Tuning a nanobody against a Flavobacteriaceae single-strand binding protein

The surface covered by this nanobody was made mostly of beta strands, with lysines and arginines lying among aromatic, aliphatic and small polar side chains. It belonged to a Flavobacteriaceae protein of the single-strand binding family, possibly one domain of it.

Target sequence: MESIFISGNIGSDADVKQKSQDQFLIRFSLAATKKWIDPETGEQDSRTNWYTVFKRTKKHPQKLIDLLKKGHKVLVVGEPSYNVNTYGSGVKVEVLVNAKNIELQTFDKSDNSVSNNQNSGTDDDDLPF

Starting nanobody: QVQLQESGGGLVQAGGSLRLSCAASGNILYILADGWYRQAPGKERELVAGINFPGDTKYADSVKGRFTISRDNAKNTVYLQMNSLKPEDTAVYYCAVKGVDYPGSLTGYIYWGQGTQVTVSS

The predicted pose of the binder on its target:
Amino acid sequence: MESIFISGNIGSDADVKQKSQDQFLIRFSLAATKKWIDPETGEQDSRTNWYTVFKRTKKHPQKLIDLLKKGHKVLVVGEPSYNVNTYGSGVKVEVLVNAKNIELQTFDKSDNSVSNNQNSGTDDDDLPF
Amino acid sequence: QVQLQESGGGLVQAGGSLRLSCAASGNILYILADGWYRQAPGKERELVAGINFPGDTKYADSVKGRFTISRDNAKNTVYLQMNSLKPEDTAVYYCAVKGVDYPGSLTGYIYWGQGTQVTVSS
Repeated sequence: MESIFISGNIGSDADVKQKSQDQFLIRFSLAATKKWIDPETGEQDSRTNWYTVFKRTKKHPQKLIDLLKKGHKVLVVGEPSYNVNTYGSGVKVEVLVNAKNIELQTFDKSDNSVSNNQNSGTDDDDLPF
Repeated sequence: QVQLQESGGGLVQAGGSLRLSCAASGNILYILADGWYRQAPGKERELVAGINFPGDTKYADSVKGRFTISRDNAKNTVYLQMNSLKPEDTAVYYCAVKGVDYPGSLTGYIYWGQGTQVTVSS
């Protein structure tokens, strides 16, 4: 079993496609940014890693889609997969994540953010786990 | 079974513009990455521009500043805006799509379009 934990901000509003009558597939991008002071130059530096997150549900996930909006901070726990691109001038690794859990981590004053773990409330009880 | 439908090629004079489109359909649920490649007679196929789902782009040095790749995720369509065209841009342009039909199979296949001719006359 392999798991990755990613805390980051959603890059674009999640979309959803139906695979079959009881299989829906959510997709969104996730940016994880780390900042530091370069010890040699003294200037601020940063690195952003991008992830493509997929989540399966048995029912149409309207409540979840409404929460997965650009800029929202989430914790994603899931199984990583690595897609290596060798075209062009180098090797790039694209990281895909099959999400097991998605937890909202933002408590801004304009929304109904949820910070609890999976199975924590009524709105997410019908998600597949 | 993936279908790539390319359009927008043709004959144009140097300095002109064209916009290529590539629409993906069939057994692809999500697209991981899209690209435009070209092949001139007697040359090897080369990457022109690529874009991935988060929006990272890559361009061949010969087209930087003149060509712009973009994507419409709702339509599963990728575009190549080609401005300030030169005779050396004359080639068959191919759309390439890397996609998955299941999230569990993250080693995507690359699918190729039929190609569309772009001819730039002086």

Nothing was measured in a lab: the structures were predicted, and every effect was judged from the computed interface. Numbering ran sequentially along each chain, without an antibody scheme. All changes were made in the nanobody, on the best design so far, called the template.

Design 1. Leu29Arg and Leu32Gly in CDR1, Phe53Leu in CDR2 and Tyr102Phe in CDR3 left the modelled interface about level. The nanobody, however, sat differently. Leu29 had rested on target Lys17 and Leu25, whereas Arg29 lay near the like charge of target Arg27. Gly32 lost the contact with target Leu96, Leu53 moved to target Gly11, Trp50 and Lys70, and Phe102 left target Lys19 for Lys92 and Val93. The starting design remained the template.

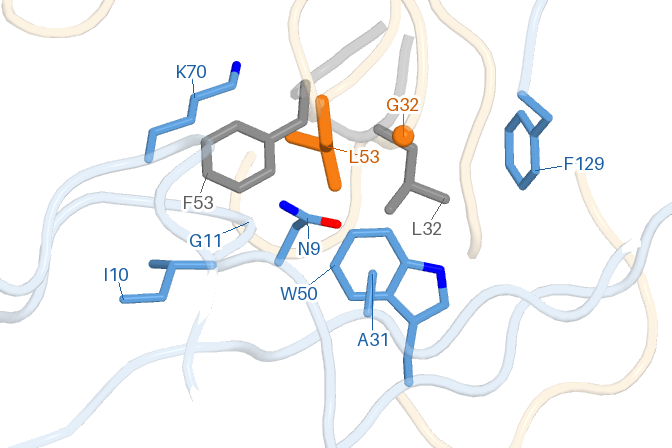
Phe53Leu and Leu32Gly near target Gly11, Trp50 and Lys70, with the old binder laid onto the new pose, old side chains gray, new ones orange and target residues blue. Dashes in these pictures mark polar contacts in a single prediction; a bond that most other predictions lack is treated as absent in the text.

Design 2. With Leu29Gly and Ile31Phe in CDR1 and Lys58Ile in CDR2, the predicted effect was strongly negative. No reliable placement emerged. In the template, the backbones of Leu29 and Ile31 had hydrogen-bonded to target Lys17 and Arg27, while Lys58 only grazed the target. Glycine's flexibility and phenylalanine's bulk may have unsettled that stretch of CDR1.

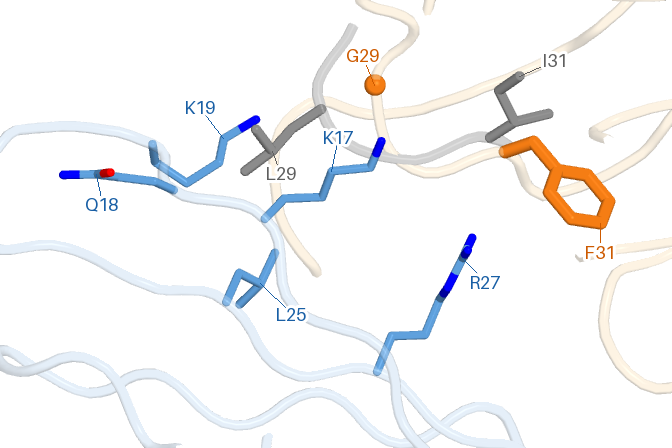
Leu29Gly and Ile31Phe beside target Lys17, Leu25 and Arg27.

Design 3. Leu29Phe, Tyr30Leu, Ile31Tyr and Tyr102Trp made the modelled interface deteriorate sharply. Tyr30 had lain against target Lys17, Leu25, Arg27 and Phe54, hydrogen-bonding to the backbone of the first two. Reshaping it together with both neighbours perhaps spoiled the fit, but the complex was too uncertain to show how.

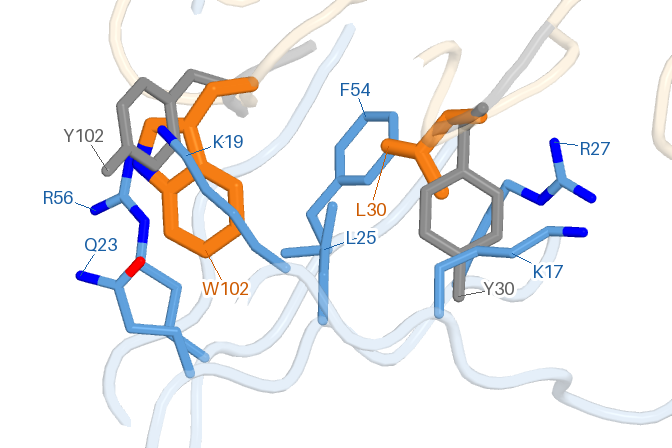
Tyr30Leu and Tyr102Trp with target Lys17, Lys19, Leu25 and Arg27.

Design 4. For Tyr30Phe in CDR1 with Pro103Tyr in CDR3, the predicted effect was positive. Phe30 gave up the hydroxyl and the hydrogen bonds, but extended its packing to target Asp15 and Val16. Pro103 had rested on target Leu25 and Arg56; Tyr103 instead lay against Lys19 and hydrogen-bonded to Gln23. The backbone of nanobody Tyr102 also gained a bond to target Arg56. Either change could have been responsible, and both entered the new template.

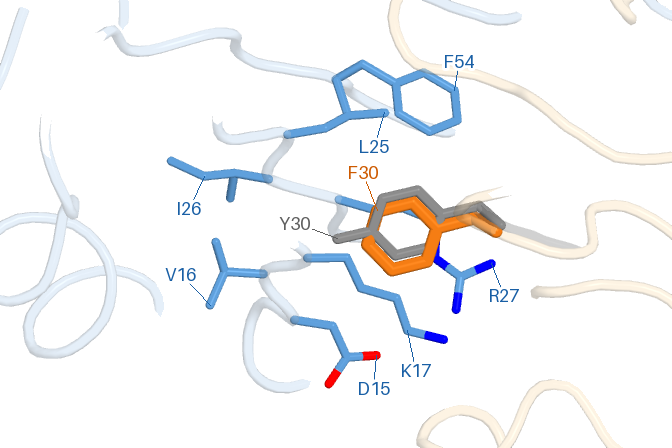
Tyr30Phe among target Asp15, Val16, Lys17, Leu25 and Arg27.

Design 5. Leu32Phe and the reversion Tyr103Pro had a large negative predicted effect. Leu32 had sat on target Phe54 and Leu96, and proline could not supply Tyr103's bond to target Gln23. With no dependable pose, the larger CDR1 side chain and the lost CDR3 bond could not be weighed separately.

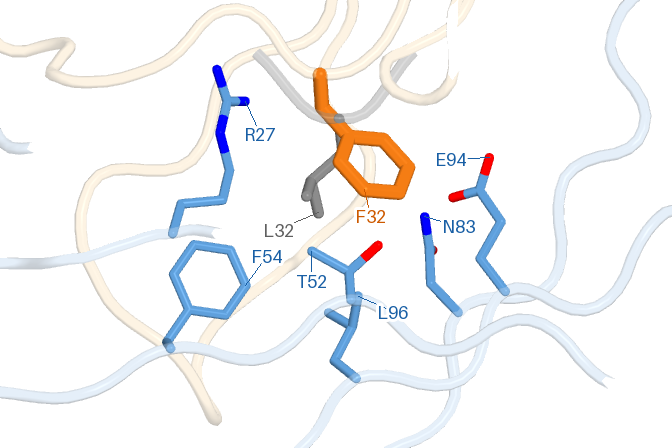
Leu32Phe near target Thr52, Phe54 and Leu96.

Design 6. The changes were Leu29Trp, Phe53Leu and, in CDR3, Lys98Thr, and the modelled interface deteriorated greatly. No convincing complex formed. Phe53 had covered target Arg27, Phe28, Ser29 and Thr52, a patch plausibly suited to a flat ring. Lys98 had reached the backbone of target Val84, probably too far for threonine.

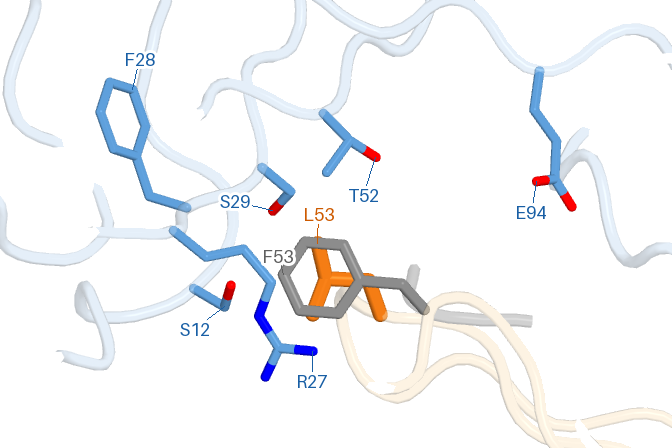
Phe53Leu by target Arg27, Phe28, Ser29 and Thr52.

Design 7. Phe30Glu together with Tyr102Trp was strongly negative in the prediction. The new contacts could not be read reliably. Glutamate might have paired with target Lys17 or Arg27, but it also put a charge where Phe30 had touched Asp15 and Leu25. Tryptophan enlarged a residue already fitted against target Lys19, Gln23, Phe24 and Arg56.

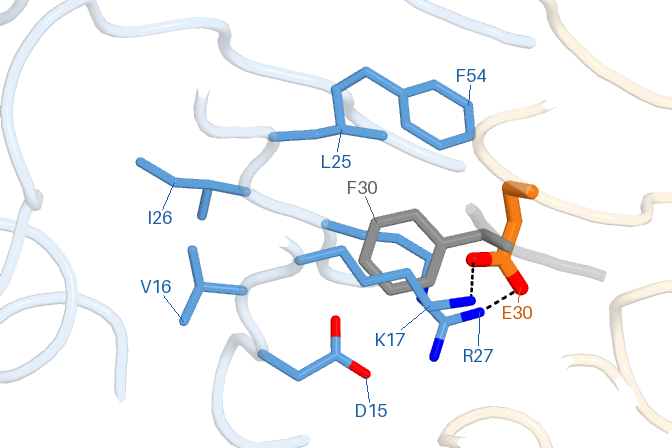
Phe30Glu amid target Asp15, Lys17, Leu25 and Arg27.

Design 8. After Phe30Trp, Tyr102Arg and the CDR3 change Gly108Glu, the modelled interface deteriorated markedly. The nanobody found no trustworthy position. Arginine may have been repelled by target Lys19 and Arg56, and tryptophan may have crowded the Phe30 site. Gly108 had only brushed target Asn83.

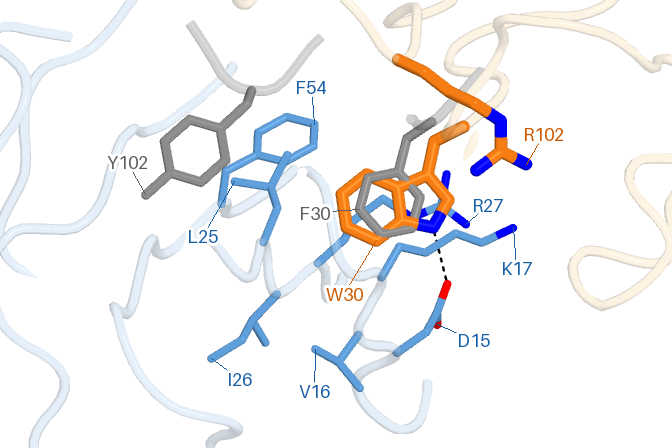
Phe30Trp and Tyr102Arg, shown with target Lys17, Leu25, Arg27 and Phe54.

Design 9. Leu29Gln and Ala33Leu in CDR1, with Ile51Phe and Phe53His in CDR2, gave a heavily negative predicted effect. Packing residues at 29 and 53 became polar, while Ala33 and Ile51, both scarcely reaching target Tyr87, grew larger. The placement was too doubtful to tell which mattered.

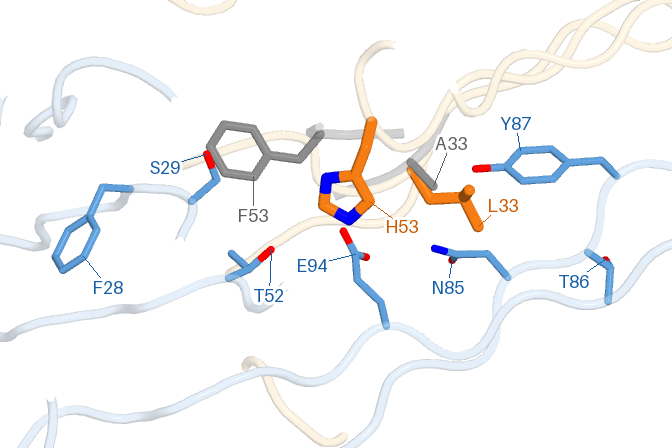
Phe53His and Ala33Leu, laid onto the template's pose, near target Ser29, Thr52, Asn85 and Tyr87.

Design 10. Gly50Val in CDR2 and Tyr103His caused a large deterioration of the modelled interface. Val50 packed against target Tyr87, which glycine had hardly reached. His103 made a backbone bond to target Arg56 but lost tyrosine's contacts with Lys19 and Gln23. That loss may have contributed, though the contacts did not explain so large a drop.

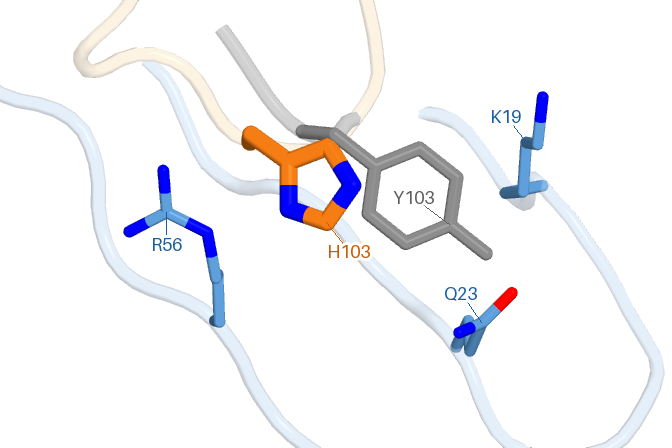
Tyr103His with target Lys19, Gln23 and Arg56.

Design 11. The predicted effect of Lys58Ile, Lys98Tyr and Tyr102Asn was negative. Ile58 still leaned on target Tyr87, and Tyr98 traded the bond to target Val84 for one to Asn83. Asn102 kept only a faint touch on target Lys19. The pose shifted and Phe30 left target Asp15 and Val16, so the cost may have been spread across loops.

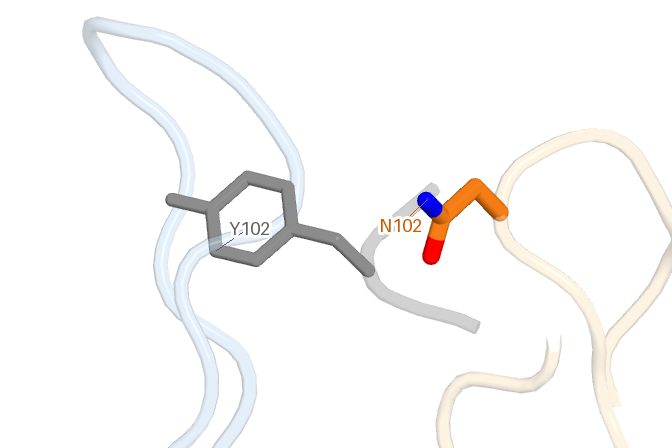
Tyr102Asn, with the old binder laid onto the new pose and no target residue close enough to draw.

Design 12. With Asp56Lys in CDR2 and Gly108Pro, the modelled interface deteriorated. Asp56 had formed a salt bridge with target Lys92, which the charge reversal removed. In a shifted pose, Lys56 met Asp123 and Leu127 in the target's acidic tail, while Pro108 settled on target Asn83 and Leu96. These contacts apparently did not repay the losses, which included Tyr102's packing on target Gln23 and Phe24.

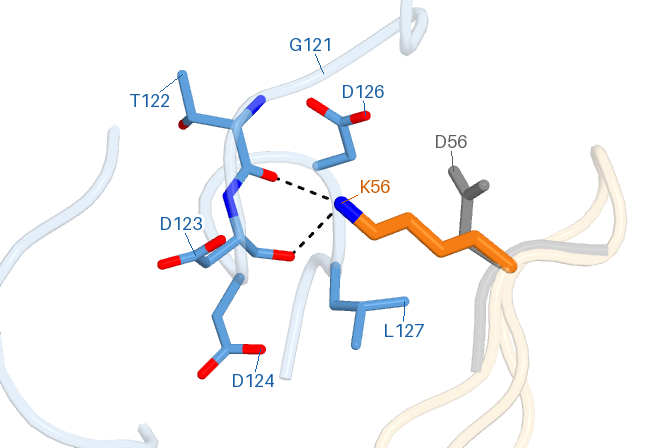
Asp56Lys near target Asp123 and Leu127, with the old binder laid onto the new pose.

Design 13. Phe30His, Phe53Pro, Asp56Lys and Tyr103Ile together had a severely negative predicted effect. No credible pose remained. The changes touched all three loops, removing Phe53's ring, the salt bridge to target Lys92 and the side-chain bond to target Gln23, so none could be singled out.

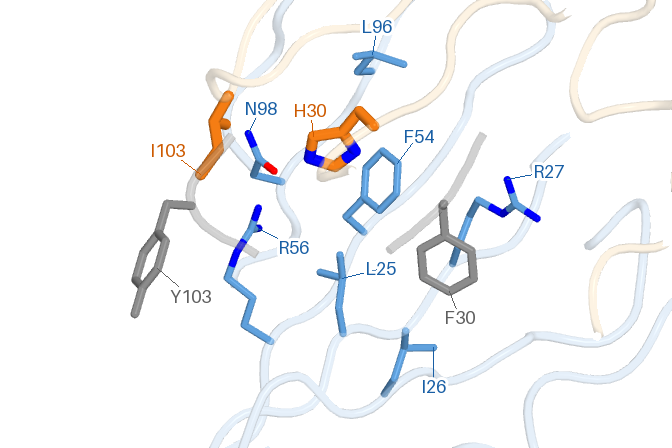
Phe30His and Tyr103Ile, laid onto the template's pose, near target Leu25, Arg27, Phe54 and Arg56.

Design 14. Under the CDR1 changes Ile31Phe and Ala33Leu, the modelled interface deteriorated steeply. Phe31 kept the backbone bond to target Arg27, and Leu33 gained packing on target Tyr87. Elsewhere, Leu29 lost its bond to target Lys17 and Tyr103 its bond to Gln23. Added bulk may have nudged the loops, but the size of the effect was not evident from the contacts.

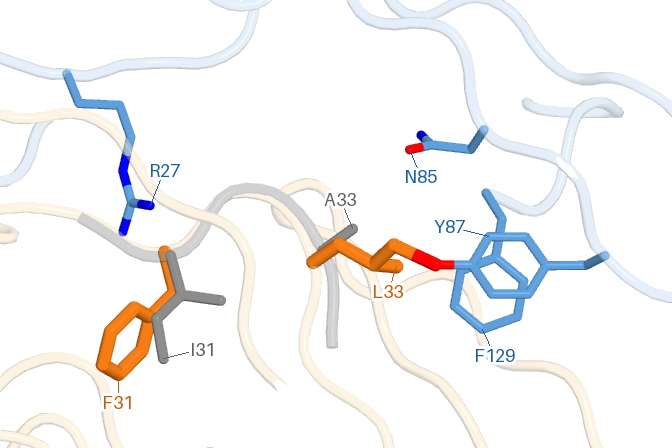
Ile31Phe and Ala33Leu with target Arg27, Asn85 and Tyr87.

Design 15. Leu29Asn, Phe30Trp and Tyr102Phe produced a strongly negative predicted effect. The docking was again unreliable. Tyr102Phe removed only a hydroxyl, whereas Asn29 shortened and polarised a side chain that had rested on target Lys17, Lys19 and Leu25, and Trp30 added bulk beside it. CDR1 seemed the likelier cause.

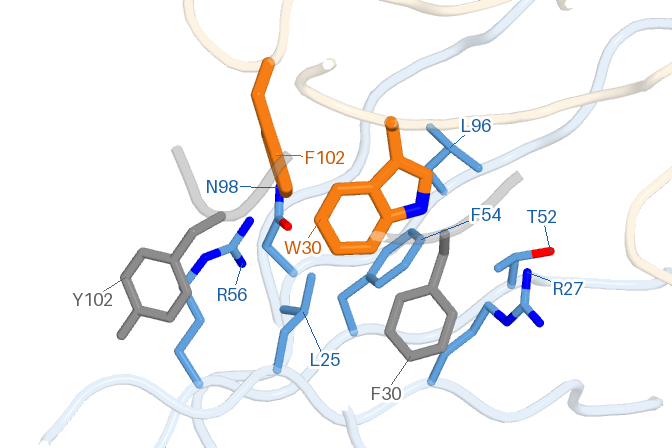
Tyr102Phe and Phe30Trp, laid onto the template's pose, near target Leu25, Arg27, Phe54 and Arg56.

Design 16. Combining Leu32Phe with Lys58Gly and Tyr59Phe in CDR2 improved the modelled interface. Residue 32 kept target Leu96 and exchanged Phe54 for Thr52 and Glu94. Gly58 gave up lysine's packing on target Tyr87, which Phe59 only skimmed. Nanobody Tyr103 and Leu106 gained contacts with target Arg56 and Asn83, respectively. Leu32Phe had also been in design 5, so its value probably depended on the accompanying changes. All three were carried into the template.

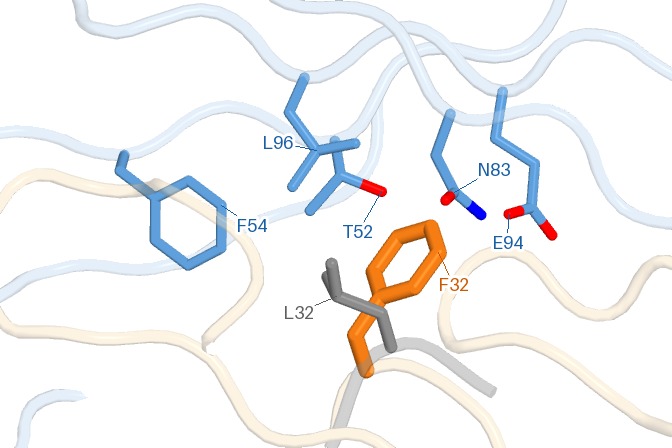
Leu32Phe beside target Thr52, Glu94 and Leu96.

Design 17. Phe30Gln, Gly50Leu, Tyr102Ser and Gly108Gln improved the modelled interface greatly. The pose shifted, and Gln30 and Ser102 all but abandoned the broad packing of the rings they replaced. Leu50 lay on target Asn85 and Tyr87. Gln108, where glycine had made no steady contact, hydrogen-bonded to target Ser81, Asn83 and the backbone of Tyr82, and packed on Leu96. An amide can both donate and accept hydrogen bonds, which plausibly suited this polar strand, although no change was tested alone. All four were kept.

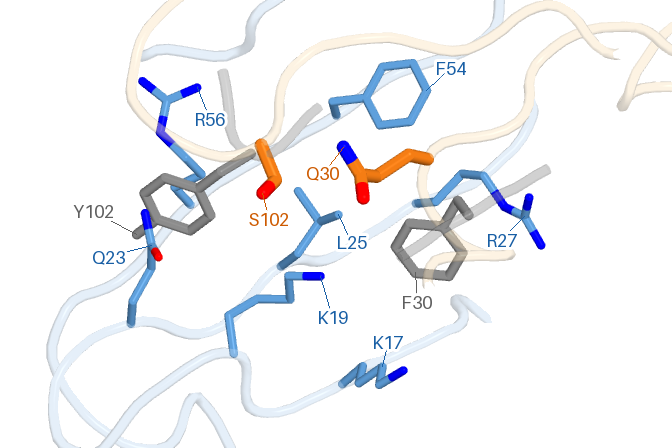
Phe30Gln and Tyr102Ser with target Lys19, Gln23, Leu25, Phe54 and Arg56.

Design 17 was the best overall, with a confidently predicted interface far better than that of the start.

Final nanobody: QVQLQESGGGLVQAGGSLRLSCAASGNILQIFADGWYRQAPGKERELVALINFPGDTGFADSVKGRFTISRDNAKNTVYLQMNSLKPEDTAVYYCAVKGVDSYGSLTQYIYWGQGTQVTVSS

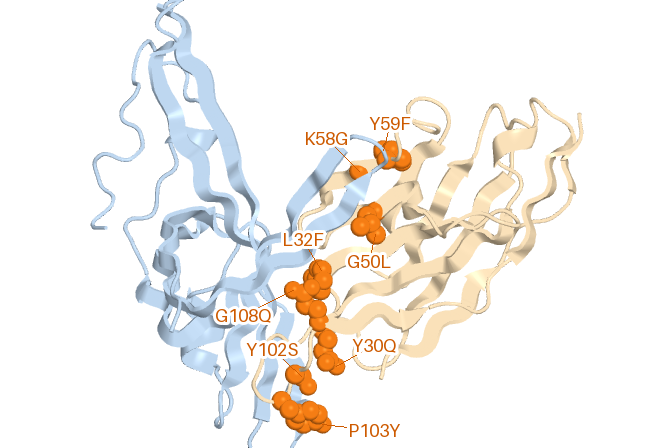
The whole final complex, with the target pale blue, the nanobody pale orange and side chains differing from the start as orange spheres.

So what did this target want from a binder? The predictions favored hydrophobic packing framed by hydrogen bonds. In CDR1, that meant Leu29 on target Asp15, Val16 and Lys17, backbone bonds from Ile28 and Ile31 to target Arg27, and Phe32 over target Leu96. In CDR2, it meant an aromatic ring at 53 over target Arg27 to Ser29, an amide at 52 for target Glu94, and an acid at 56 for target Lys92. Leu50 joined framework Leu47 on target Asn85 and Tyr87. In CDR3, Lys98 and Gln108 supplied polar partners for target Asn83 and its neighbours, Leu106 covered target Phe54 and Leu96, and Tyr103 met target Gln23. Rings at 30 and 102 proved dispensable in the final pose.

The predictions disfavored designs with extra bulk at 31 or 33, tryptophan at 30 or 102, or lysine at 56, and replacing Leu29 or Phe53 never came with a gain. Because every change was made alongside others, these were leanings of whole designs rather than rules for single residues.